# Binder substitutions against a Streptomyces reductase domain

The target is a pyrroline-5-carboxylate reductase dimerization domain-containing protein from Streptomyces.

Target sequence: MANRSATVIRAVRPQDRAEALAGLQVADDRVVVRVIAGVGISEVRQTLATSAPIVRAIPLPTVREPCSVTVTYPSHPIPDGLFDRLGGALPVADEAAFNVFSALTGTLTTHYWYLATLSDWAARQGIPSEEAERYVRSLFQGVGRSLGDGTRSLQQLAGDHETPYGSNERIRTTWFDTANTETLTKALDAHLAHLT

Starting minibinder sequence: NEEREEFLEIMKEFLDVFLEILEEAEENGFSEEDYEELYNIYYILIMMYDLVVESGDFTDEELDEAYSYRLEIREEYKALIQ

Predicted complex (target, then binder):
């Protein structure tokens, strides 16, 4: 009966693949979901002895809200339905698009490190560390809420807080110069090349 | 009903795969891919647990089952990243 839905997630090291997968049978009425970057569907199918649909997925962690988006490829109603309940499925057009989103997901801890750098700087100016961290967390929680306004581009959101010669404009133009912007995009390009 | 039972079965499947990867990696050494997969499975299961609690649709027995899966994966993941 094809009315059941089932999910099998499998990670297999190259040297273990034949032996480990020989014991794992995936029925044709199931869907295989893989949550790993850098391993394409063709490679997974060569490793698994199945004709079942294979869907790649990368969840985006959320703190407390059902707005987490999980990028998937290809679209399939069973995992899409699951991830829609969890905060949203974002099916993408091809594996190249999937890999781009995978690279973007990798910026998460870079952003946390940016926030830690701001907090550490404030502490070096004499602010107690607990107060510095509390303030930085509060400031960027507000930024996070503003991102929910889908009627404004990211650049418009930034511009809403920039007055001529103000602190926001001074810091942005000092730090986001051409060289530093290119360093960021070069890091993303290099990582995308590793995922492809 | 069947949808709730299937949801809990999927949660258990994620937990079982997590434990299999962890056991294999402990025996054979952790790769970058192992850490990434363990991280992703952990978060999927936590999000599924949050849905179980927030939906209000599950029986007390089903909540206990989901909690046991959440408890086990959380303890194993915390030990992994220490």
């Amino acid at each position: 009966m094809a009315n059941r839905s089932a999910t099998v997630i499998r990670a297999v090291r190259p040297q273990d693949r034949a032996e480990a997968l020989a014991g794992l049978q995936v029925a044709d009425d199931r869907v295989v979901v893989r949550v790993i970057a850098g391993v394409g569907i063709s490679e997974v199918r060569q490793t698994l002895a199945t004709s079942a649909p294979i869907v790649r997925a990368i969840p985006l962690p959320t703190v407390r809200e059902p707005c987490s988006v999980t990028v998937t490829y290809p679209s399939h109603p069973i995992p899409d339905g699951l991830f829609d309940r969890l905060g949203g499925a974002l099916p993408v057009a091809d594996e190249a698009a999937f890999n781009v989103f995978s690279a973007l997901t990798g910026t998460l801890t870079t952003h946390y490190w940016y926030l830690a750098t701001l907090s550490d700087w404030a502490a070096r100016q004499g602010i107690p560390s607990e107060e510095a961290e509390r303030y930085v967390r509060s400031l960027f929680q507000g930024v996070g809420r503003s991102l929910g306004d889908g009627t404004r581009s990211l650049q418009q959101l930034a511009g809403d807080h920039e007055t001529p010669y103000g602190s926001n404009e001074r810091i942005r133009t000092t730090w986001f110069d051409t060289a530093n912007t290119e360093t960021l995009t070069k890091a993303l390009d290099a990582h995308l090349a590793h995922l492809t | 009903n069947e949808e709730r039972e299937e949801f809990l079965e999927i949660m258990k499947e994620f937990l079982d795969v997590f434990l299999e990867i962890l056991e294999e990696a402990e025996e054979n050494g952790f790769s970058e891919e192992d850490y990434e997969e363990l991280y992703n499975i952990y978060y999927i299961l936590i999000m599924m647990y949050d849905l179980v609690v927030e939906s209000g649709d599950f029986t007390d027995e089903e909540l206990d089952e989901a909690y046991s899966y959440r408890l086990e994966i959380r303890e194993e993941y915390k030990a992994l990243i220490q």

All structures and binding outcomes described here are computed predictions, not measurements.

## Step 1. Binder position 20

Substituting Glu20 to Lys is probably a neutral change for predicted binding. Glu20, in the binder's first helix, forms a salt bridge with target Arg10. Lysine reverses the charge and only grazes target Ala20, and the pose shifts. The bridge appears dispensable, and the starting design remains the incumbent, the best design so far.

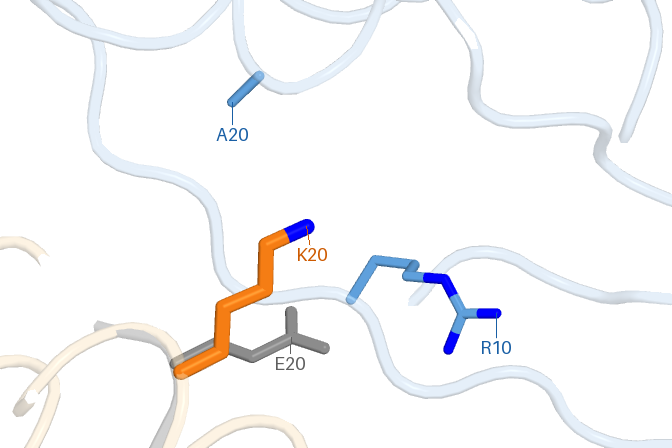
Glu20 to Lys near target Arg10 and Ala20, with the old side chain gray, the new one orange and target residues blue. Each close-up shows one of several predicted models, with close polar atoms joined by dashes; the text goes by what most predictions agree on, which may be fewer bonds.

## Step 2. Binder position 20

For Glu20 to Trp, the prediction is that binding holds. The indole ring lies against target Val12 in place of the salt bridge, while binder Glu6 gains an ion pair with target Arg4. Position 20 seems to tolerate very different side chains. The incumbent stays.

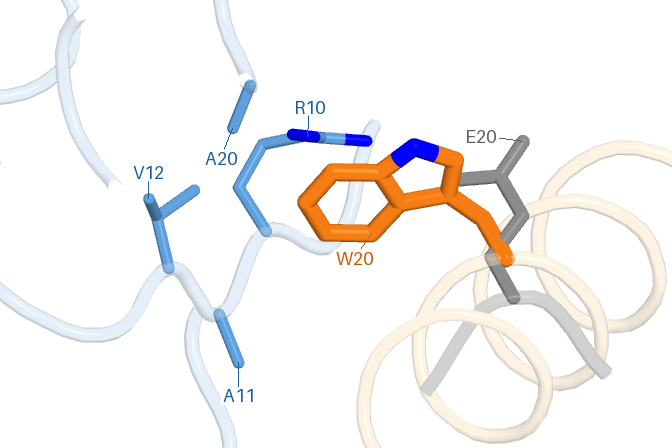
Glu20 to Trp beside target Arg10, Ala11, Val12 and Ala20.

## Step 3. Binder position 36

With Glu36 to Val, the binder is predicted to grip the target worse. Glu36, in the second helix, rests against target Ile36 and hydrogen-bonds to the backbone of target Ala37. The variant cannot be placed reliably. Valine lacks a hydrogen-bonding side chain and favors helices less, either of which could contribute. The substitution is dropped.

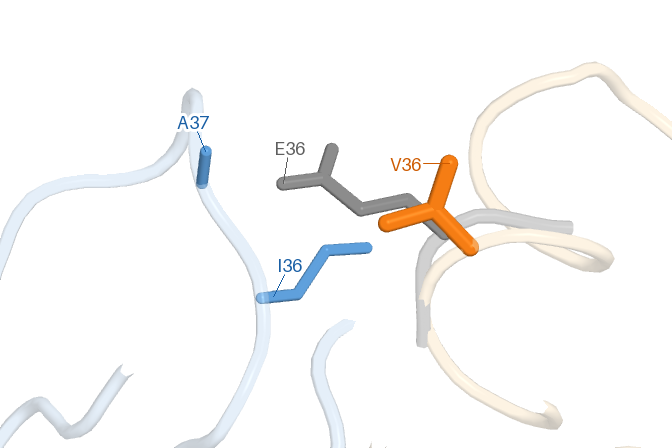
Glu36 to Val beside target Ile36 and Ala37.

## Step 4. Binder position 47

Incorporating Met47 to Phe is expected to reduce affinity. Met47, farther along the second helix, contacts target Leu86, whereas the variant has no dependable bound structure. A rigid ring may fit poorly in space that a flexible chain can occupy. The incumbent keeps methionine.

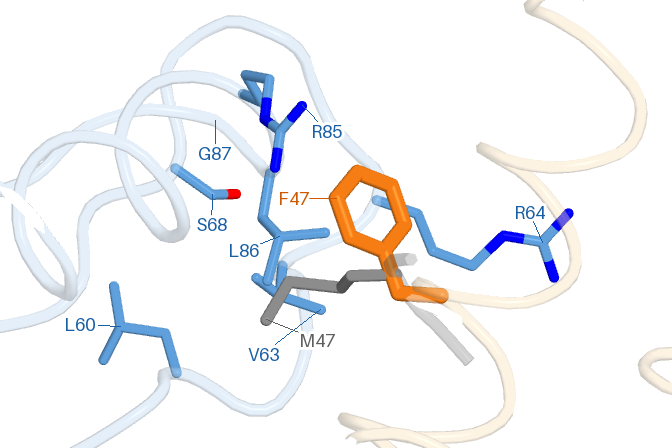
Met47 to Phe among target Leu60, Val63, Ser68 and Leu86.

## Step 5. Binder position 33

The substitution Glu33 to Lys is likely to be neutral in its predicted effect. Lysine preserves this second-helix position's contact with target Ile36, reaches target Val39 and hydrogen-bonds to the backbone of target Gly38. These additions bring no clear benefit, perhaps because ordering an exposed, flexible chain has its own cost. The incumbent stands.

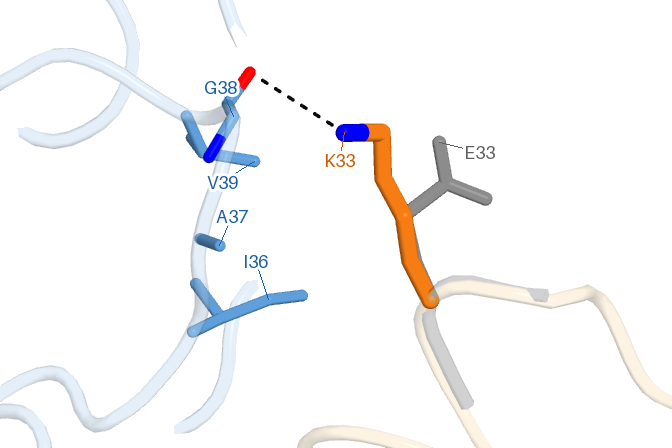
Glu33 to Lys along target Ile36, Ala37, Gly38 and Val39.

## Step 6. Binder positions 13, 21, 37 and 44

When Glu13 to Gln, Ile21 to Pro, Glu37 to Gln and Ile44 to Ser are combined, predicted binding worsens. In the incumbent, Glu13 brushes target Thr7 and Val8, and Ile21 meets target Ala11. Glu37 pairs with target Arg34, and Ile44 covers target Pro59 and Phe83.

The variant's placement is uncertain. Proline may disrupt the first helix, glutamine cannot form the Arg34 salt bridge, and serine offers little nonpolar surface. Their effects cannot be separated, and none is kept.

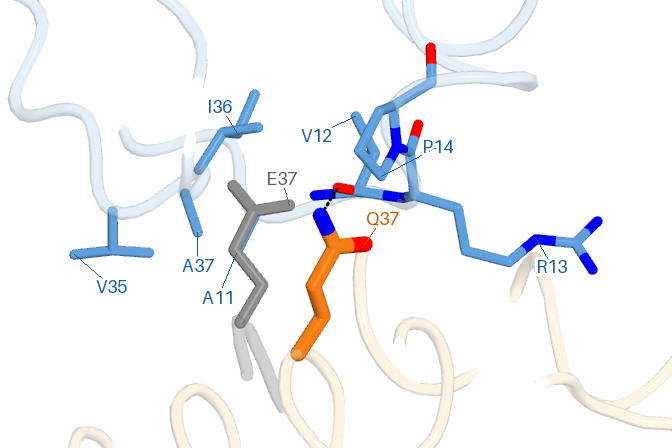
Glu37 to Gln near target Ala11, Val35, Ile36 and Ala37.

## Step 7. Binder positions 13, 30, 33 and 41

With Glu13 to His, Phe30 to Gln, Glu33 to Val and Ile41 to Phe, the modelled grip on the target is weaker. Glu13 is peripheral, and Phe30, in the loop between the first two helices, has no consistent target partner. Glu33 and Ile41 contact target Ile36 and Ile9, respectively.

No trustworthy complex emerges. Crowding at position 41 or loss of internal support from Phe30 is plausible, but neither is tested alone. The set is discarded.

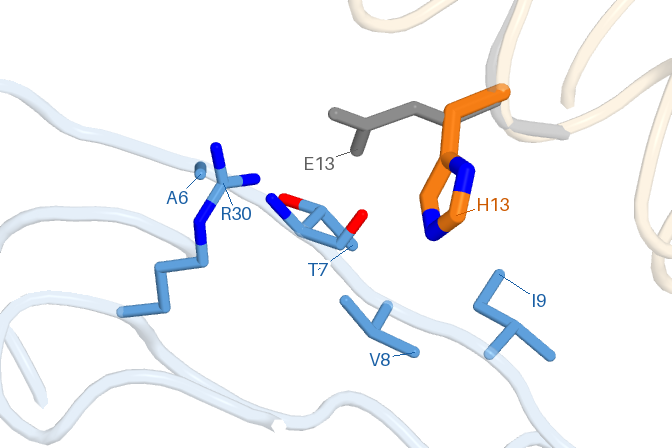
Glu13 to His near target Thr7, Val8 and Arg30, with the variant overlaid on the earlier design's pose.

## Step 8. Binder positions 6, 13, 17 and 39

Introducing Glu6 to Arg, Glu13 to Asp, Val17 to Met and Tyr39 to Val is predicted to lower affinity. Both glutamates only skim the target's N-terminal segment, while Val17 contacts target Ile9 and Tyr39 lies against target Pro61.

The variant has no well-defined binding mode. Lengthening residue 17 and removing the ring at 39 could both disturb the fit, although the cause remains unresolved. The incumbent is unchanged.

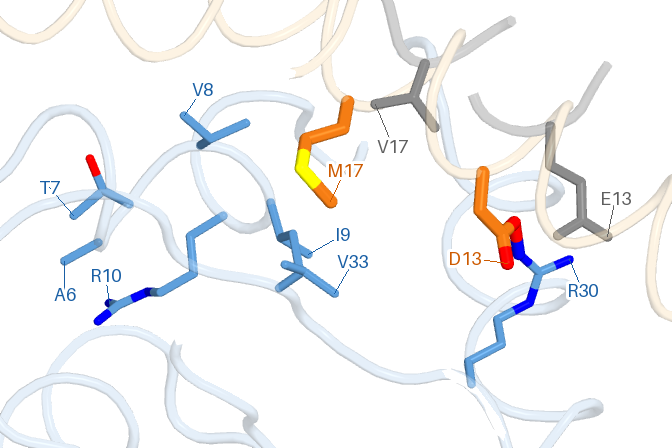
Glu13 to Asp and Val17 to Met near target Thr7, Val8, Ile9, Arg10 and Arg30.

## Step 9. Binder positions 43 and 51

Together, Tyr43 to Leu and Leu51 to Tyr probably make a better binder, according to the prediction. Both sit in the second helix. Leu43 retains the tyrosine's contact with target Pro61 and adds target Pro59, while Tyr51 meets target Arg85 and Leu86, as leucine does. Binder Phe7 also gains target Leu86, and binder Ile46 gains target Val63.

The smaller leucine may let the helix settle against the target's prolines, but the benefit belongs to the pair. This variant becomes the incumbent.

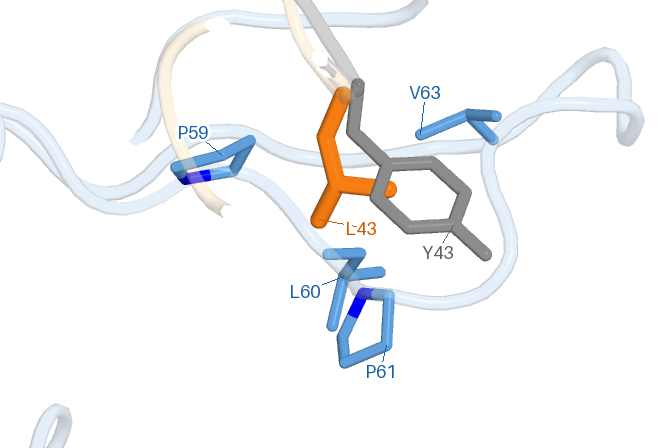
Tyr43 to Leu against target Pro59, Leu60, Pro61 and Val63.

## Step 10. Binder position 34

In the case of Asp34 to Pro, computed binding holds. Asp34 now has only a marginal contact with target Arg13, and proline has no persistent partner. The contact between binder Ile46 and target Val63 also lapses. Proline may be tolerated because it sits near the start of the second helix, where it disturbs backbone hydrogen bonding least. It is not adopted.

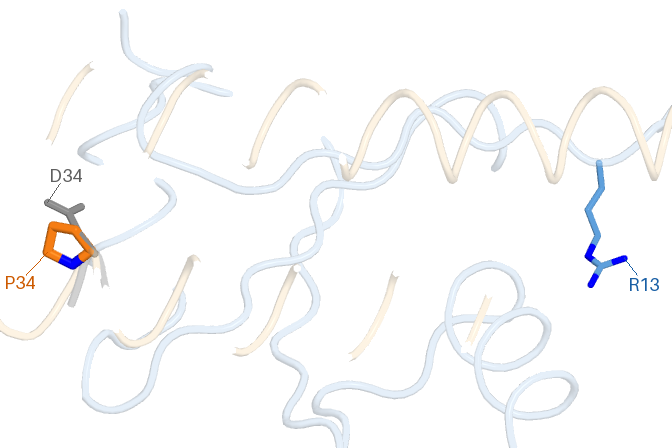
Asp34 to Pro near target Arg13.

## Step 11. Binder position 3

With Glu3 to Asp, the binder is expected to hold the target about as well as before. Neither residue makes a lasting target contact from the start of the first helix, so shortening the acid plausibly matters little. The incumbent retains Glu3.

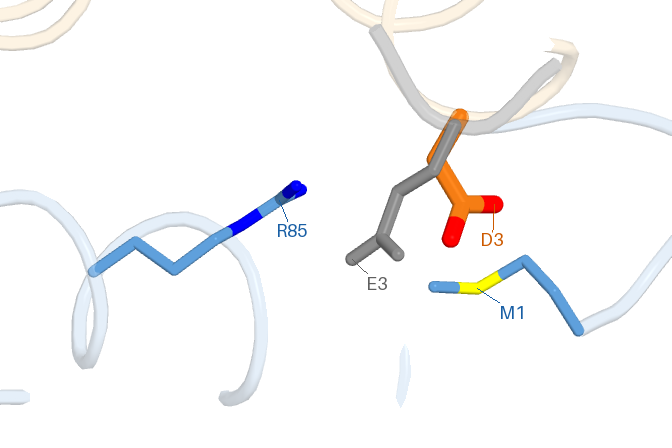
Glu3 to Asp with target Met1 and Arg85.

## Step 12. Binder positions 14, 24, 44 and 50

Incorporating Phe14 to Tyr, Glu24 to Gln, Ile44 to Pro and Asp50 to Thr is predicted to reduce affinity sharply. Phe14 contacts target Leu82, Ile44 covers target Pro59 and Phe83, and Asp50 pairs with target Arg64. Glu24 lies close to the like-charged target Asp16.

No credible bound arrangement is found. Proline in the middle of the second helix is a likely liability, and could outweigh any relief of repulsion at position 24, but it is not isolated. All four are rejected.

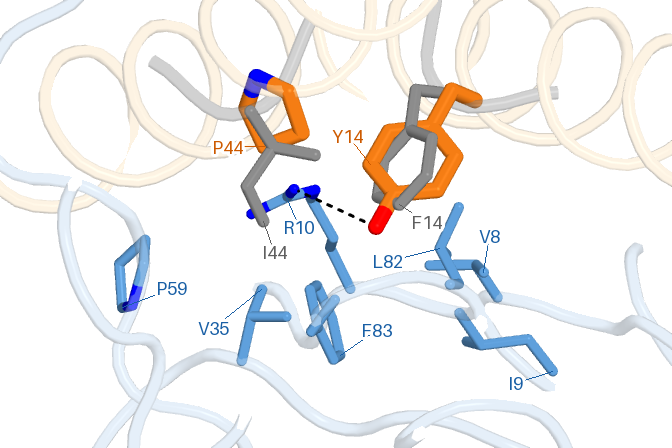
Phe14 to Tyr and Ile44 to Pro near target Ile9, Val35, Pro59, Leu82 and Phe83.

## Step 13. Binder positions 14, 37, 43 and 51

The combination of Phe14 to Leu, Glu37 to Arg, Leu43 to Val and Tyr51 to Glu gives what is predicted to be a far worse binder. The variant's position on the target is unresolved. Arginine at 37 would put a positive charge beside target Arg34, the glutamate's salt-bridge partner. The other substitutions shrink or charge side chains that contact target Leu82, Pro59, Pro61, Arg85 and Leu86. Any of these could contribute, and the incumbent is retained.

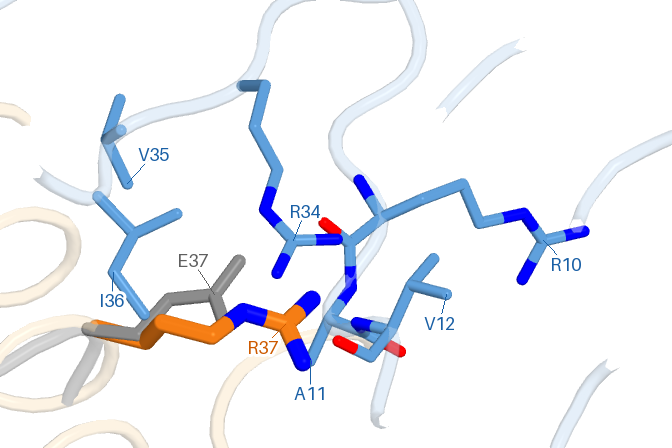
Arg in place of Glu37 near target Ala11, Arg34 and Ile36, with the variant overlaid on the earlier design's pose.

## Step 14. Binder position 28

Under the substitution Asn28 to Ser, modelled binding is about the same. Asn28, at the end of the first helix, just reaches target Arg13, while serine makes no regular contact. Binder Ile46 again loses target Val63, which suggests that this contact is not decisive. Serine is not carried forward.

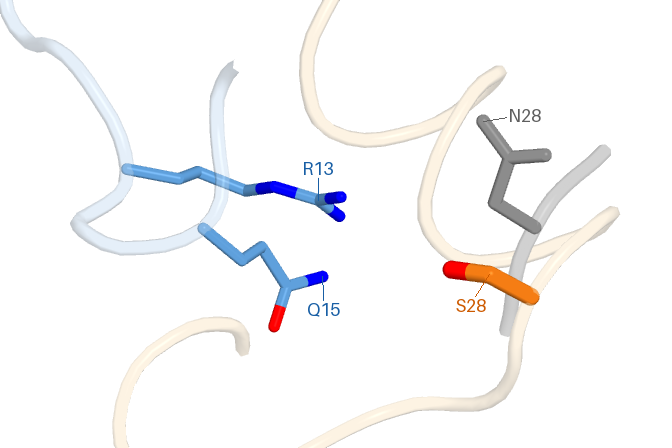
Asn28 to Ser near target Arg13 and Gln15.

## Step 15. Binder position 47

With Met47 to Lys, the binder is predicted to grip the target better. Lysine preserves methionine's contact with target Leu86 and adds hydrogen bonds to the backbone of target Leu60 and Ser68, and to the Ser68 side chain. Elsewhere, binder Glu32 gains a hydrogen bond to target His194, and binder Tyr51 loses target Leu86.

The site appears to suit a slender nonpolar stem with an amino tip that can reach the target's loop oxygens. Neither methionine nor phenylalanine offers that combination. The Lys47 variant is the new incumbent.

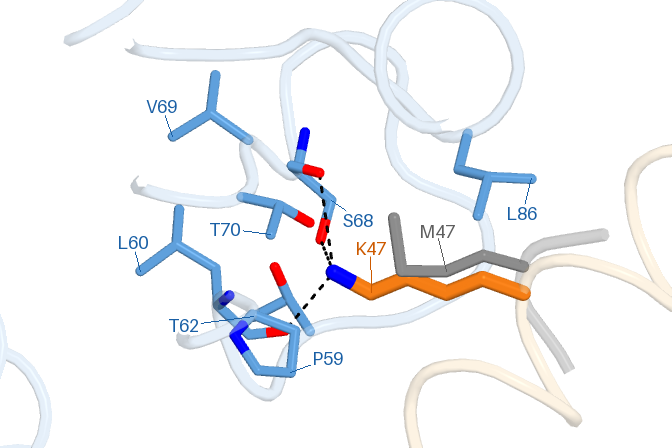
Met47 to Lys among target Leu60, Thr62, Ser68 and Leu86.

## Step 16. Binder positions 10, 20, 24 and 50

Adding Ile10 to Thr, Glu20 to Asp, Glu24 to Asp and Asp50 to Tyr is expected to boost affinity. Tyr50 trades the salt bridge with target Arg64 for packing against that residue and target Val63. Asp24 rests against target Pro14, without the glutamate's close approach to target Asp16. Thr10 and Asp20 touch the target only lightly.

Binder Glu13 gains a salt bridge with target Arg30, and binder Glu36 recovers its contacts with target Ile36 and Ala37. Added aromatic packing and reduced repulsion are plausible explanations, though neither is isolated. All four substitutions enter the incumbent.

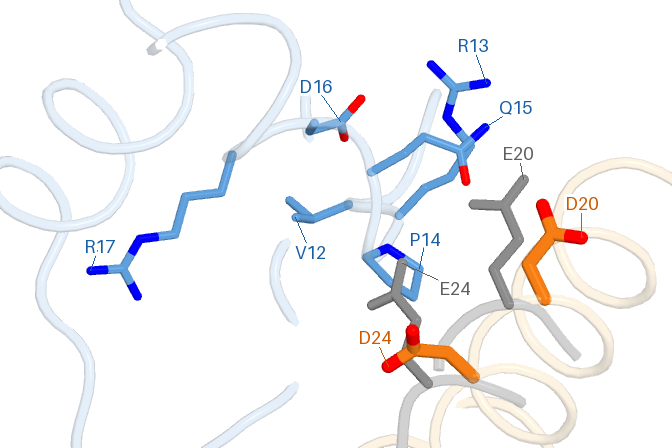
Glu24 to Asp and Glu20 to Asp beside target Arg13, Pro14, Gln15 and Asp16.

## Step 17. Binder position 47

Substituting Lys47 to Gln yields a much weaker binder in the prediction. Glutamine still contacts target Leu86 and hydrogen-bonds to the backbone of target Leu60, now also to that of target Thr62. However, it touches target Ser68 without hydrogen-bonding to it, and binder residues 43 and 47 both lose target Val63. Polarity alone appears insufficient, and lysine's reach and charge probably matter. The incumbent keeps Lys47.

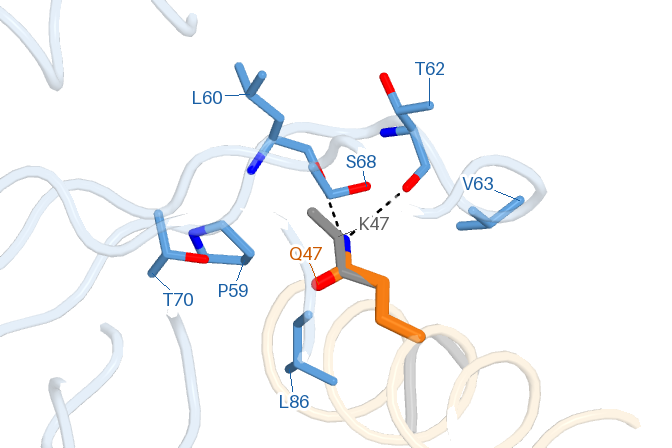
Lys47 to Gln among target Leu60, Thr62, Val63, Ser68 and Leu86.

## The final design and what the target favors

The best design overall comes from step 16 and carries the substitutions of steps 9, 15 and 16. It is predicted to bind far better than the starting design, with a confidently modelled interface.

Final sequence: NEEREEFLETMKEFLDVFLDILEDAEENGFSEEDYEELYNIYLILIKMYYYVVESGDFTDEELDEAYSYRLEIREEYKALIQ

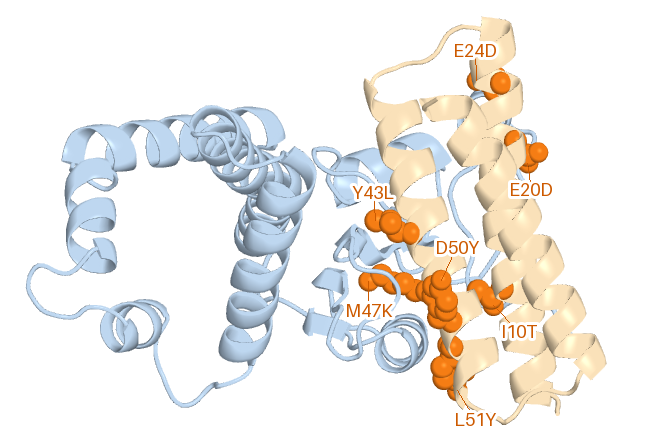
The final complex, with the target pale blue, the binder pale orange and side chains that differ from the start as orange spheres.

The predictions favor an interface carried mainly by the binder's second helix. Aliphatic side chains at binder positions 41, 43, 44 and 48 cover target Val35, Pro59, Pro61, Val63, Leu82, Phe83 and Leu86. Tyrosines at 50 and 51 lie against target Arg64 and Arg85, although each is supported only as part of a combination. The first helix adds nonpolar contacts through Phe7, Val17 and Ile21.

The clearest single preference is lysine at binder position 47, reaching the oxygens of target Leu60 and Ser68. Binder Glu36 and Asn40 hydrogen-bond to the target backbone at Ala37 and Val35, while binder Glu13, Glu37 and Glu54 pair with target Arg30, Arg34 and Arg64, respectively. The single substitutions tried at binder positions 3, 20, 28, 33 and 34 make little predicted difference.

The predictions disfavor phenylalanine or glutamine at binder position 47 and valine at 36. Less directly, the combined substitutions argue against proline well inside a helix, smaller or more polar residues in the nonpolar patch, and a positive charge facing target Arg34.